User: The target is a GCN5-related N-acetyltransferase from Actinomycetota.

Target sequence: MTGSGRGHRRGAAPGTPADQAGPRGPSGVRLTRRLRLDPIGPEHARELWRLHRDPGVARWYGGRWTRGEAWESALHMERAWETDGVHKWIAHDRWTGELVGRGGLSRAVVDSLWCLEVGWAVRECFWGLGYASEIGRAGLEFAFDHLGADEVVSFTEVHNLRSRAVMERLGFGYAREIRHGGEPFALYLIRRP

Starting minibinder: MSDVPESFKLLLRNRFYDIYRDEDGVITVYAARGLSPEDKARQKAEARRALDAYTEQERRRRA

Structure prediction before any mutation:
């Protein structure tokens, strides 16, 4: 019941159509030139498990995941999407339906400061075709155009030359070396244009 | 945070969501918030069908 009839912030007369269905915000679902990007949730757990068994992915992302680890990760990501409105996507080729990888944004703490980070994990059979860049660009656009972020970071092990090249192609600038899980990582940063 | 850039073209608006296309052809869905679990599931299914239809339409143009 809208008891006061103040009309101030809502202003709408009774009988106004469905456009009074509450505020809208970015859902995270996107189509790019080649990809369908969906917010990761529990329905993607098997695909995450399969992805993290790929040798190219496992090498750089903590080794092979168990089915349980994939499930718990998927639940965590769904919760982050619900509470924060942002986390990683599962990426499928929009034309064939094939799993390409995962990637996009997450909230991270770097040197005790909150930031948005962007990353990607692409199946090895799809390397060299620009998919990591496509995912990363989608992440940057979401951050800058839909979330209003002022900057985004990306970081990877210092010897992950493929990922560093992707960061450079996306327009990131190298900032510094950091420690992540006891290993040296290269930190890159890009500011809103 | 809820503002859509002026350059984005509205493709579809209904009770549960808007679908926009930007200058690069990227499709973005803005969804209603505060939906019941039942309405959220419906919104998700309807948006998926709309995006699949958009992709199929694009496939036909490229053929």
């Amino acid at each position: 019941m809208t008891g006061s009839g103040r009309g101030h912030r809502r202003g709408a007369a009774p009988g106004t159509p469905a456009d009074q269905a509450g505020p809208r915000g970015p859902s995270g679902v996107r189509l790019t030139r080649r990809l369908r990007l969906d917010p990761i949730g529990p329905e993607h757990a098997r695909e995450l498990w399969r992805l993290h068994r790929d040798p190219g992915v496992a090498r750089w992302y903590g080794g092979r995941w168990t089915r349980g680890e994939a499930w718990e990760s998927a639940l965590h990501m769904e919760r982050a999407w619900e509470t924060d409105g942002v986390h990683k996507w599962i990426a499928h080729d929009r034309w064939t339906g094939e799993l390409v990888g995962r990637g996009g944004l997450s909230r991270a703490v770097v040197d005790s400061l909150w930031c948005l980070e962007v990353g990607w994990a692409v199946r090895e059979c799809f390397w060299g075709l620009g998919y990591a860049s496509e995912i990363g660009r989608a992440g940057l656009e979401f951050a800058f155009d839909h979330l209003g972020a002022d900057e985004v970071v990306s970081f990877t092990e210092v010897h992950n030359l493929r990922s560093r090249a992707v960061m450079e192609r996306l327009g990131f600038g190298y900032a510094r070396e950091i420690r992540h899980g006891g290993e040296p990582f290269a930190l890159y940063l890009i500011r809103r244009p | 945070m809820s503002d859509v850039p002026e350059s984005f073209k509205l493709l579809l608006r209904n009770r549960f969501y808007d679908i926009y296309r930007d200058e690069d052809g990227v499709i973005t869905v803005y969804a209603a918030r505060g939906l019941s679990p039942e309405d959220k599931a419906r919104q998700k299914a309807e948006a998926r069908r709309a995006l699949d239809a958009y992709t199929e339409q694009e496939r036909r143009r490229r053929a």

Model: All structures and outcomes here are computational predictions for the interface, not measurements.

User: What does p.Phe8Asp/p.Thr28His/p.Arg33Glu/p.Glu58Asp do to the binder?

Model: It is predicted to be deleterious, so the starting design remains the template. There, binder Phe8 and strand residue Thr28 rest against target His146, and Thr28 hydrogen-bonds to target Arg30. Binder Arg33 pairs backbones with target Pro23, while binder Glu58 forms a salt bridge with target Arg94. The variant cannot be placed reliably, and no single edit can be blamed.

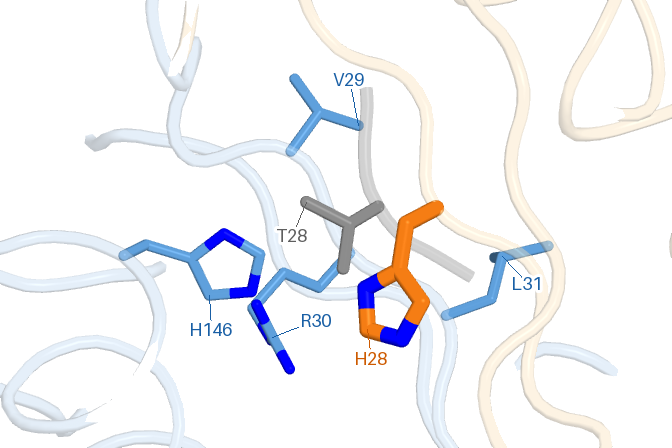
The p.Thr28His edit overlaid on the template's pose, with the old side chain gray, the new one orange, and target Arg30 and His146 blue. Only one of the repeated predictions is pictured each time, with dashes for its possible hydrogen bonds; a bond that most other predictions lack is treated as absent in the text.

User: And p.Val26Thr/p.Ile27Leu/p.Thr55Asp/p.Arg62Ala?

Model: This design is predicted to be damaging, and its position is uncertain. In the template, binder Ile27 lies along target Leu31, and binder helix residues Thr55 and Arg62 lean on target Trp95. Adding charge and removing bulk beside that ring may contribute.

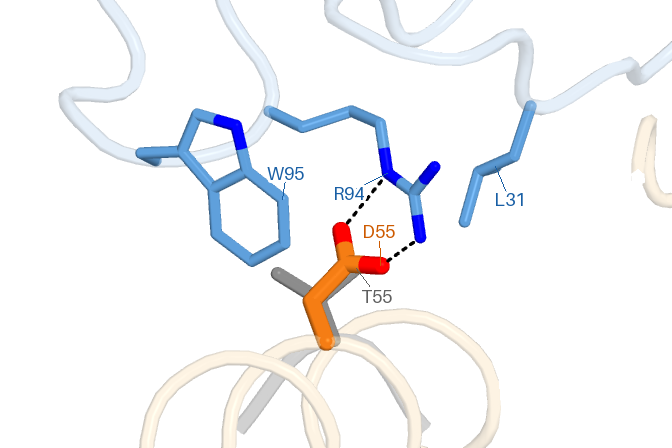
The p.Thr55Asp edit with target Leu31, Arg94 and Trp95.

User: What about p.Met1Leu/p.Thr28Trp/p.Val29Leu/p.Arg59Gln?

Model: The combination is predicted to be deleterious, with no dependable docking. Binder Thr28 and Val29 belong to the third strand, which pairs with the target backbone, and binder Arg59 holds target Trp95. Larger side chains might crowd that pairing.

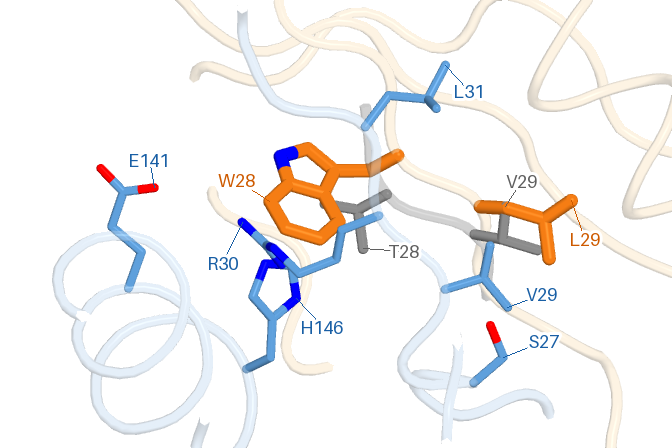
The p.Val29Leu/p.Thr28Trp edits overlaid on the template's pose, with target Ser27, Val29, Arg30 and His146.

User: What happens with p.Val26Tyr?

Model: It is predicted to be strongly beneficial and becomes the template. On the binder's third strand, valine only grazes target Arg30, Leu31 and Glu141. Tyrosine settles against target Thr32, Ala138 and Glu141, suggesting that its ring covers surface valine cannot reach.

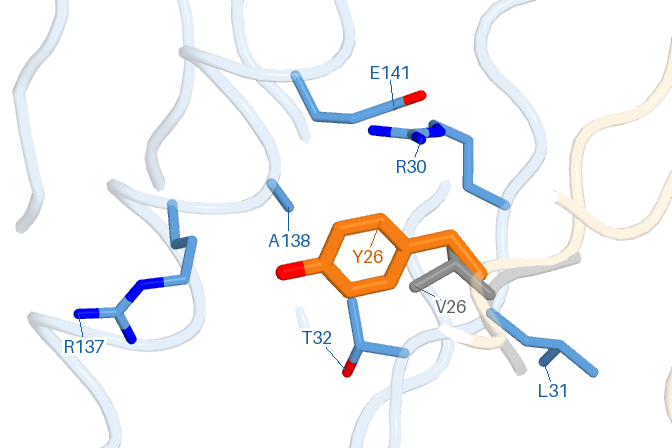
The p.Val26Tyr edit with target Thr32, Ala138 and Glu141.

User: And p.Tyr17Phe?

Model: This edit is predicted to be highly advantageous and is carried forward. Removing the hydroxyl from this second-strand residue preserves its backbone hydrogen bond to target Arg24, so local contacts do not explain the gain. Elsewhere, binder Arg15 and Asp39 now meet target Thr16 and Pro17, respectively, and binder Arg33 hydrogen-bonds to the backbone of target Glu82.

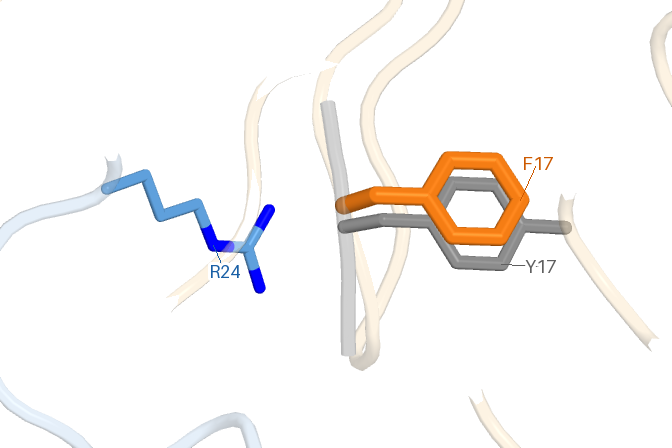
The p.Tyr17Phe edit with target Arg24.

User: How does p.Ile27Tyr fare?

Model: It is predicted to be severely damaging. Either strand residue pairs backbones with target Leu31 and nestles against it. The cost may be indirect, since binder Arg15, Thr28 and Arg33 lose contacts with target Thr16, Arg30 and Glu82, respectively.

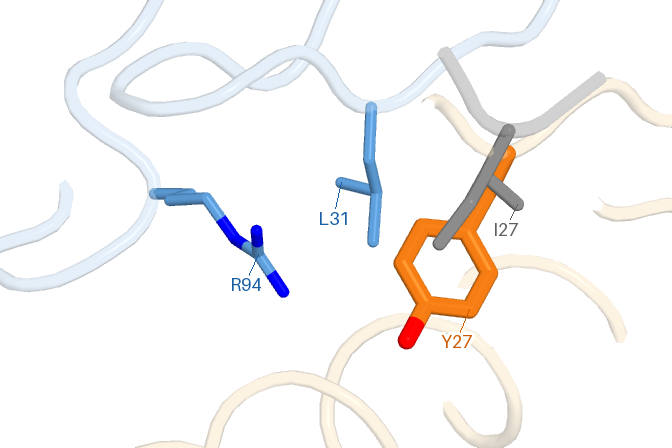
The p.Ile27Tyr edit with target Leu31 and Arg94.

User: What about p.Tyr26Val?

Model: Restoring valine is predicted to be deleterious, so the template keeps tyrosine. The ring's packing against target Thr32, Ala138 and Glu141 gives way to glancing contact, supporting the value of reach in this pose.

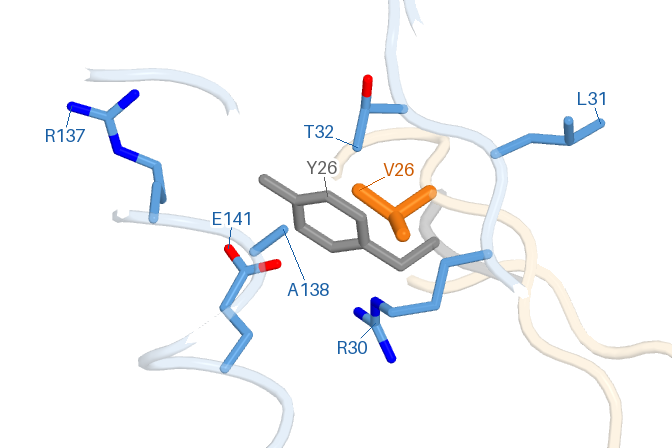
The p.Tyr26Val edit with target Thr32, Ala138 and Glu141.

User: And p.Phe8Ser/p.Asn14Lys/p.Tyr26Val/p.Ile27Tyr?

Model: This set is predicted to be beneficial and becomes the template, although the edits at 26 and 27 each hurt alone. Binder Ser8 gives up target His146 and binder Val26 only brushes the target, while binder Lys14 and Tyr27 keep the backbone bonds to target Arg24 and Leu31. The binder shifts, bringing its Pro5 against target Asp145 and His146, and its Asp18 against target Arg24. That repositioning may explain the gain, but no edit can be credited individually.

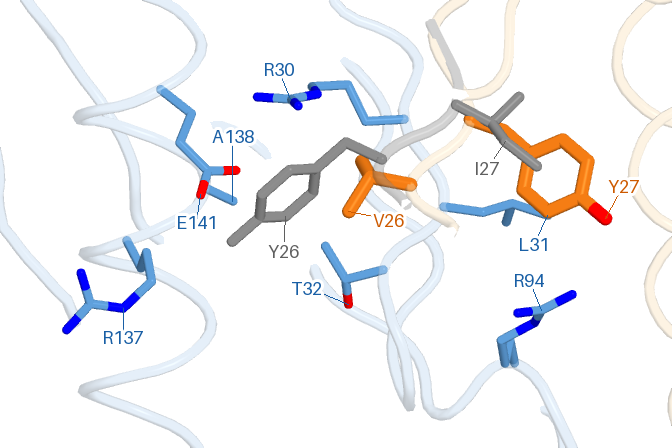
The p.Tyr26Val/p.Ile27Tyr edits with target Arg30, Leu31, Thr32 and Glu141.

User: What does p.Asp3Ser/p.Val26Thr/p.Gln43Leu/p.Thr55Val do?

Model: It is predicted to be strongly deleterious, leaving no trustworthy placement. Of these binder residues, only Thr55 has firm template contacts, with target Arg94 and Trp95. Valine matches its shape but lacks the hydroxyl for hydrogen bonding, one possible cause.

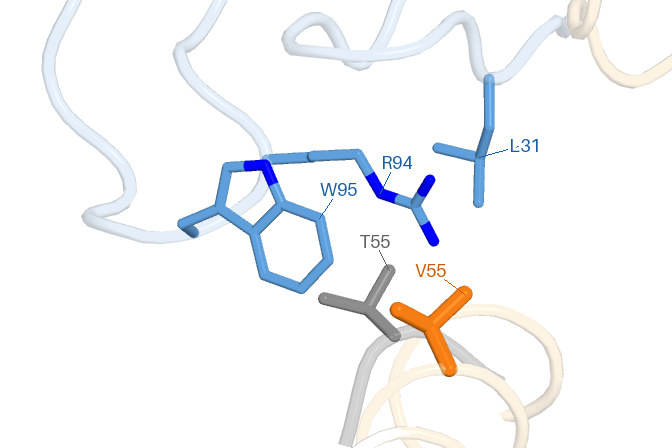
The p.Thr55Val edit overlaid on the template's pose, with target Arg94 and Trp95.

User: And p.Leu12Phe/p.Lys14Glu/p.Tyr20Arg/p.Val26Thr?

Model: This design is predicted to be very damaging, and its docking is unresolved. Binder Lys14 bonds to target Arg24 through its backbone, and the other positions have little target contact, so the interface offers no clear explanation.

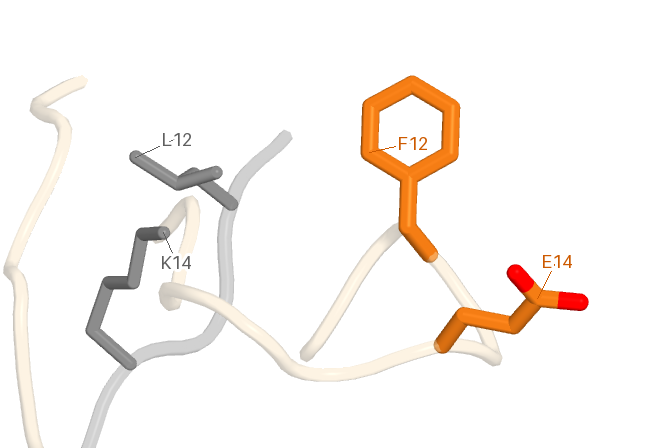
The p.Leu12Phe/p.Lys14Glu edits overlaid on the template's pose, with no target residue near enough to draw.

User: What happens with p.Glu58Arg?

Model: The charge reversal is predicted to be highly deleterious. This helix position still touches target Trp95 but loses its salt bridge to target Arg94, which probably favors an acidic neighbor. Binder Thr55 also loses its packing against that arginine.

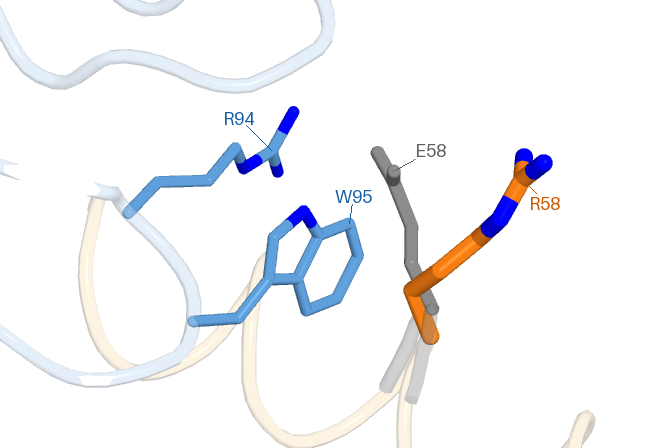
The p.Glu58Arg edit with target Arg94 and Trp95.

User: How about p.Lys14Asp/p.Asp18Glu/p.Tyr20Asp/p.Arg59Gln?

Model: It is predicted to be severely damaging. Yet binder positions 14 and 18 still engage target Arg24, Gln59 still holds target Trp95, and position 20 stays out of contact. Binder Pro5 does leave target Asp145 and His146, which may account for some of the decline.

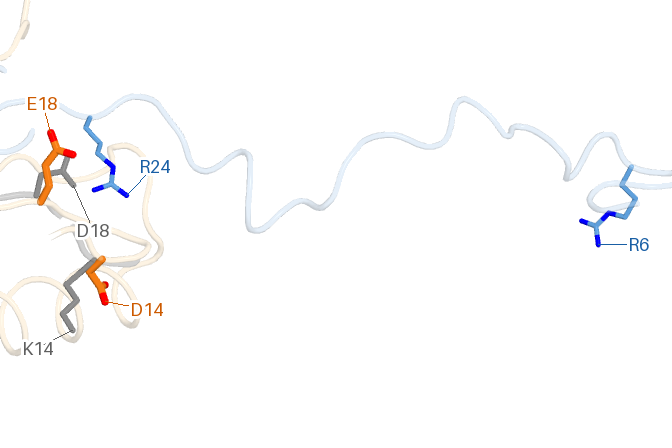
The p.Asp18Glu/p.Lys14Asp edits with target Arg6 and Arg24.

User: And p.Tyr27Lys/p.Val29His/p.Tyr30Leu/p.Ala31Arg?

Model: Rewriting the third strand this way is predicted to be strongly deleterious, and no reliable complex emerges. In the template, it pairs with target Gly25, Ser27, Val29 and Leu31, while binder Tyr30 covers target Pro26 and hydrogen-bonds to target His146. Leucine cannot supply that bond, and the polar replacements may disturb the pairing.

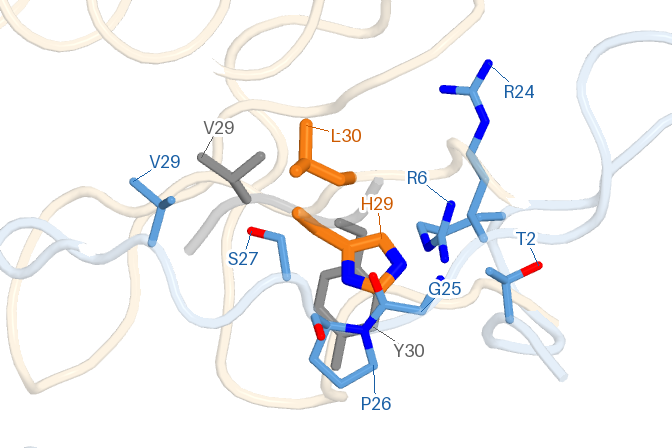
The p.Tyr30Leu/p.Val29His edits overlaid on the template's pose, with target Gly25, Pro26, Ser27 and Val29.

User: What about p.Asp3Ser/p.Val26Thr/p.Ala31Met/p.Glu58Arg?

Model: The set is predicted to be very damaging. Binder Thr26 gains a hydrogen bond to target Arg30, and binder Met31 reaches target Ser27. However, binder Arg58 makes no lasting contact and binder Arg62 leaves target Trp95. Since p.Glu58Arg hurts alone, it plausibly outweighs those additions.

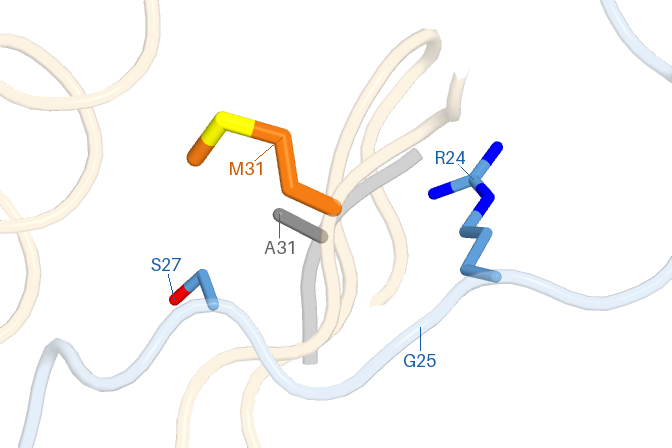
The p.Ala31Met edit with target Arg24, Gly25 and Ser27.

User: How does p.Arg59Ile fare?

Model: Isoleucine here is predicted to be deleterious. It still leans from the helix onto target Trp95 but cannot replace arginine's hydrogen bond to that residue's backbone, suggesting that the polar contact matters too.

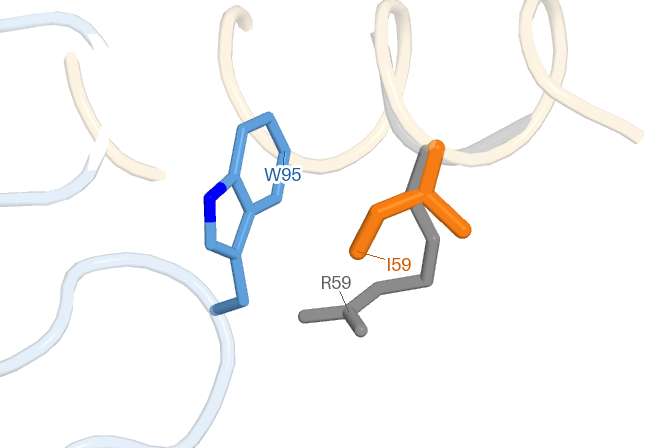
The p.Arg59Ile edit with target Trp95.

User: And p.Asp3Asn?

Model: It is predicted to be neutral, and the template stays unchanged. Either loop residue merely skims target Asp145, so the charge appears to matter little.

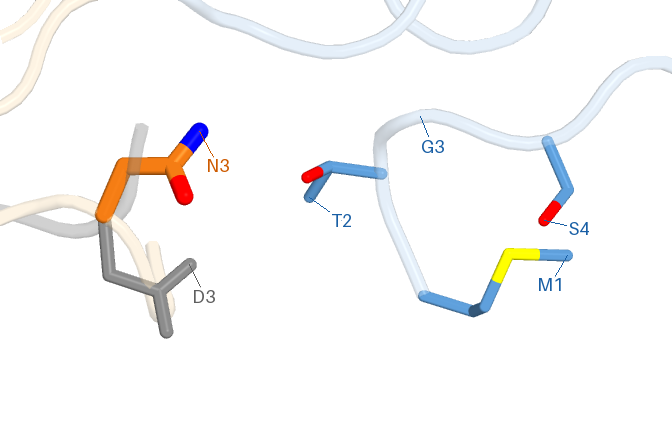
The p.Asp3Asn edit with target Met1, Thr2, Gly3 and Ser4.

User: What does p.Val4Leu/p.Lys14Arg/p.Phe16Leu/p.Thr55Asn do?

Model: This design is predicted to be highly damaging. Binder Leu4 hardly reaches target His146, and binder Arg14 keeps the backbone bond to target Arg24. Binder loop position 16 loses its packing with target Ala21, while binder Asn55 hydrogen-bonds to target Arg94 but leaves target Trp95. Those packing losses may matter, though neither is isolated.

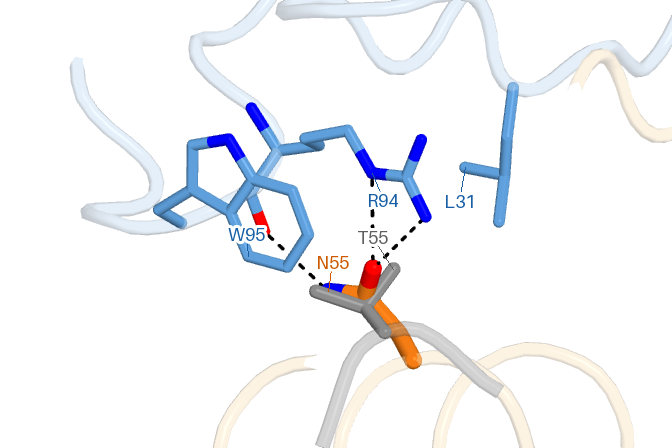
The p.Thr55Asn edit with target Leu31, Arg94 and Trp95.

User: Which design is best overall?

Model: Relative to the start, it is p.Phe8Ser/p.Asn14Lys/p.Tyr17Phe/p.Ile27Tyr, which is predicted to be strongly advantageous and has a confidently modelled interface.

Its sequence: MSDVPESSKLLLRKRFFDIYRDEDGVYTVYAARGLSPEDKARQKAEARRALDAYTEQERRRRA

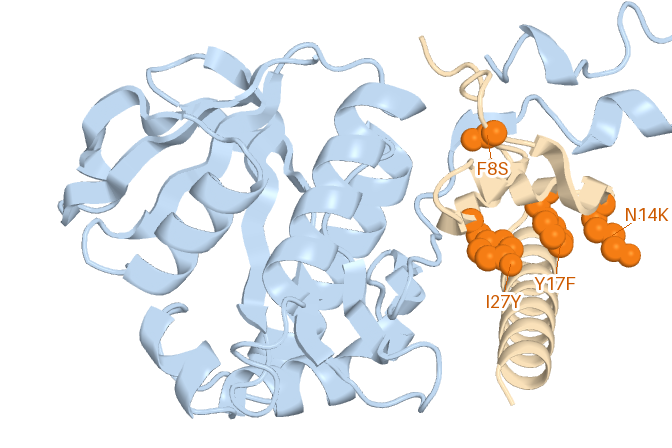
The whole final complex, with the target pale blue, the binder pale orange, and side chains that differ from the start as orange spheres.

User: What does this target want from a binder?

Model: The predictions favor a binder strand, positions 27 to 31, paired along target Gly25 to Leu31. It carries compact Thr28, Val29 and Ala31, with Tyr30 offering a ring and hydroxyl to target His146. Around target Arg24, they favor backbone hydrogen bonds, acidic binder Asp18, and phenylalanine over tyrosine at binder position 17. Against target Arg94 and Trp95, they favor a binder helix bearing hydroxyl-containing Thr55, acidic Glu58 and hydrogen-bonding Arg59.

Binder positions 26 and 27 depend on context: Tyr26 with Ile27 suits the earlier pose, while the shifted best design carries Val26 with Tyr27. The predictions argue against a positive charge at 58, a purely hydrophobic side chain at 59 and, less certainly because those edits come in groups, bulky replacements at 28, 29 and 31.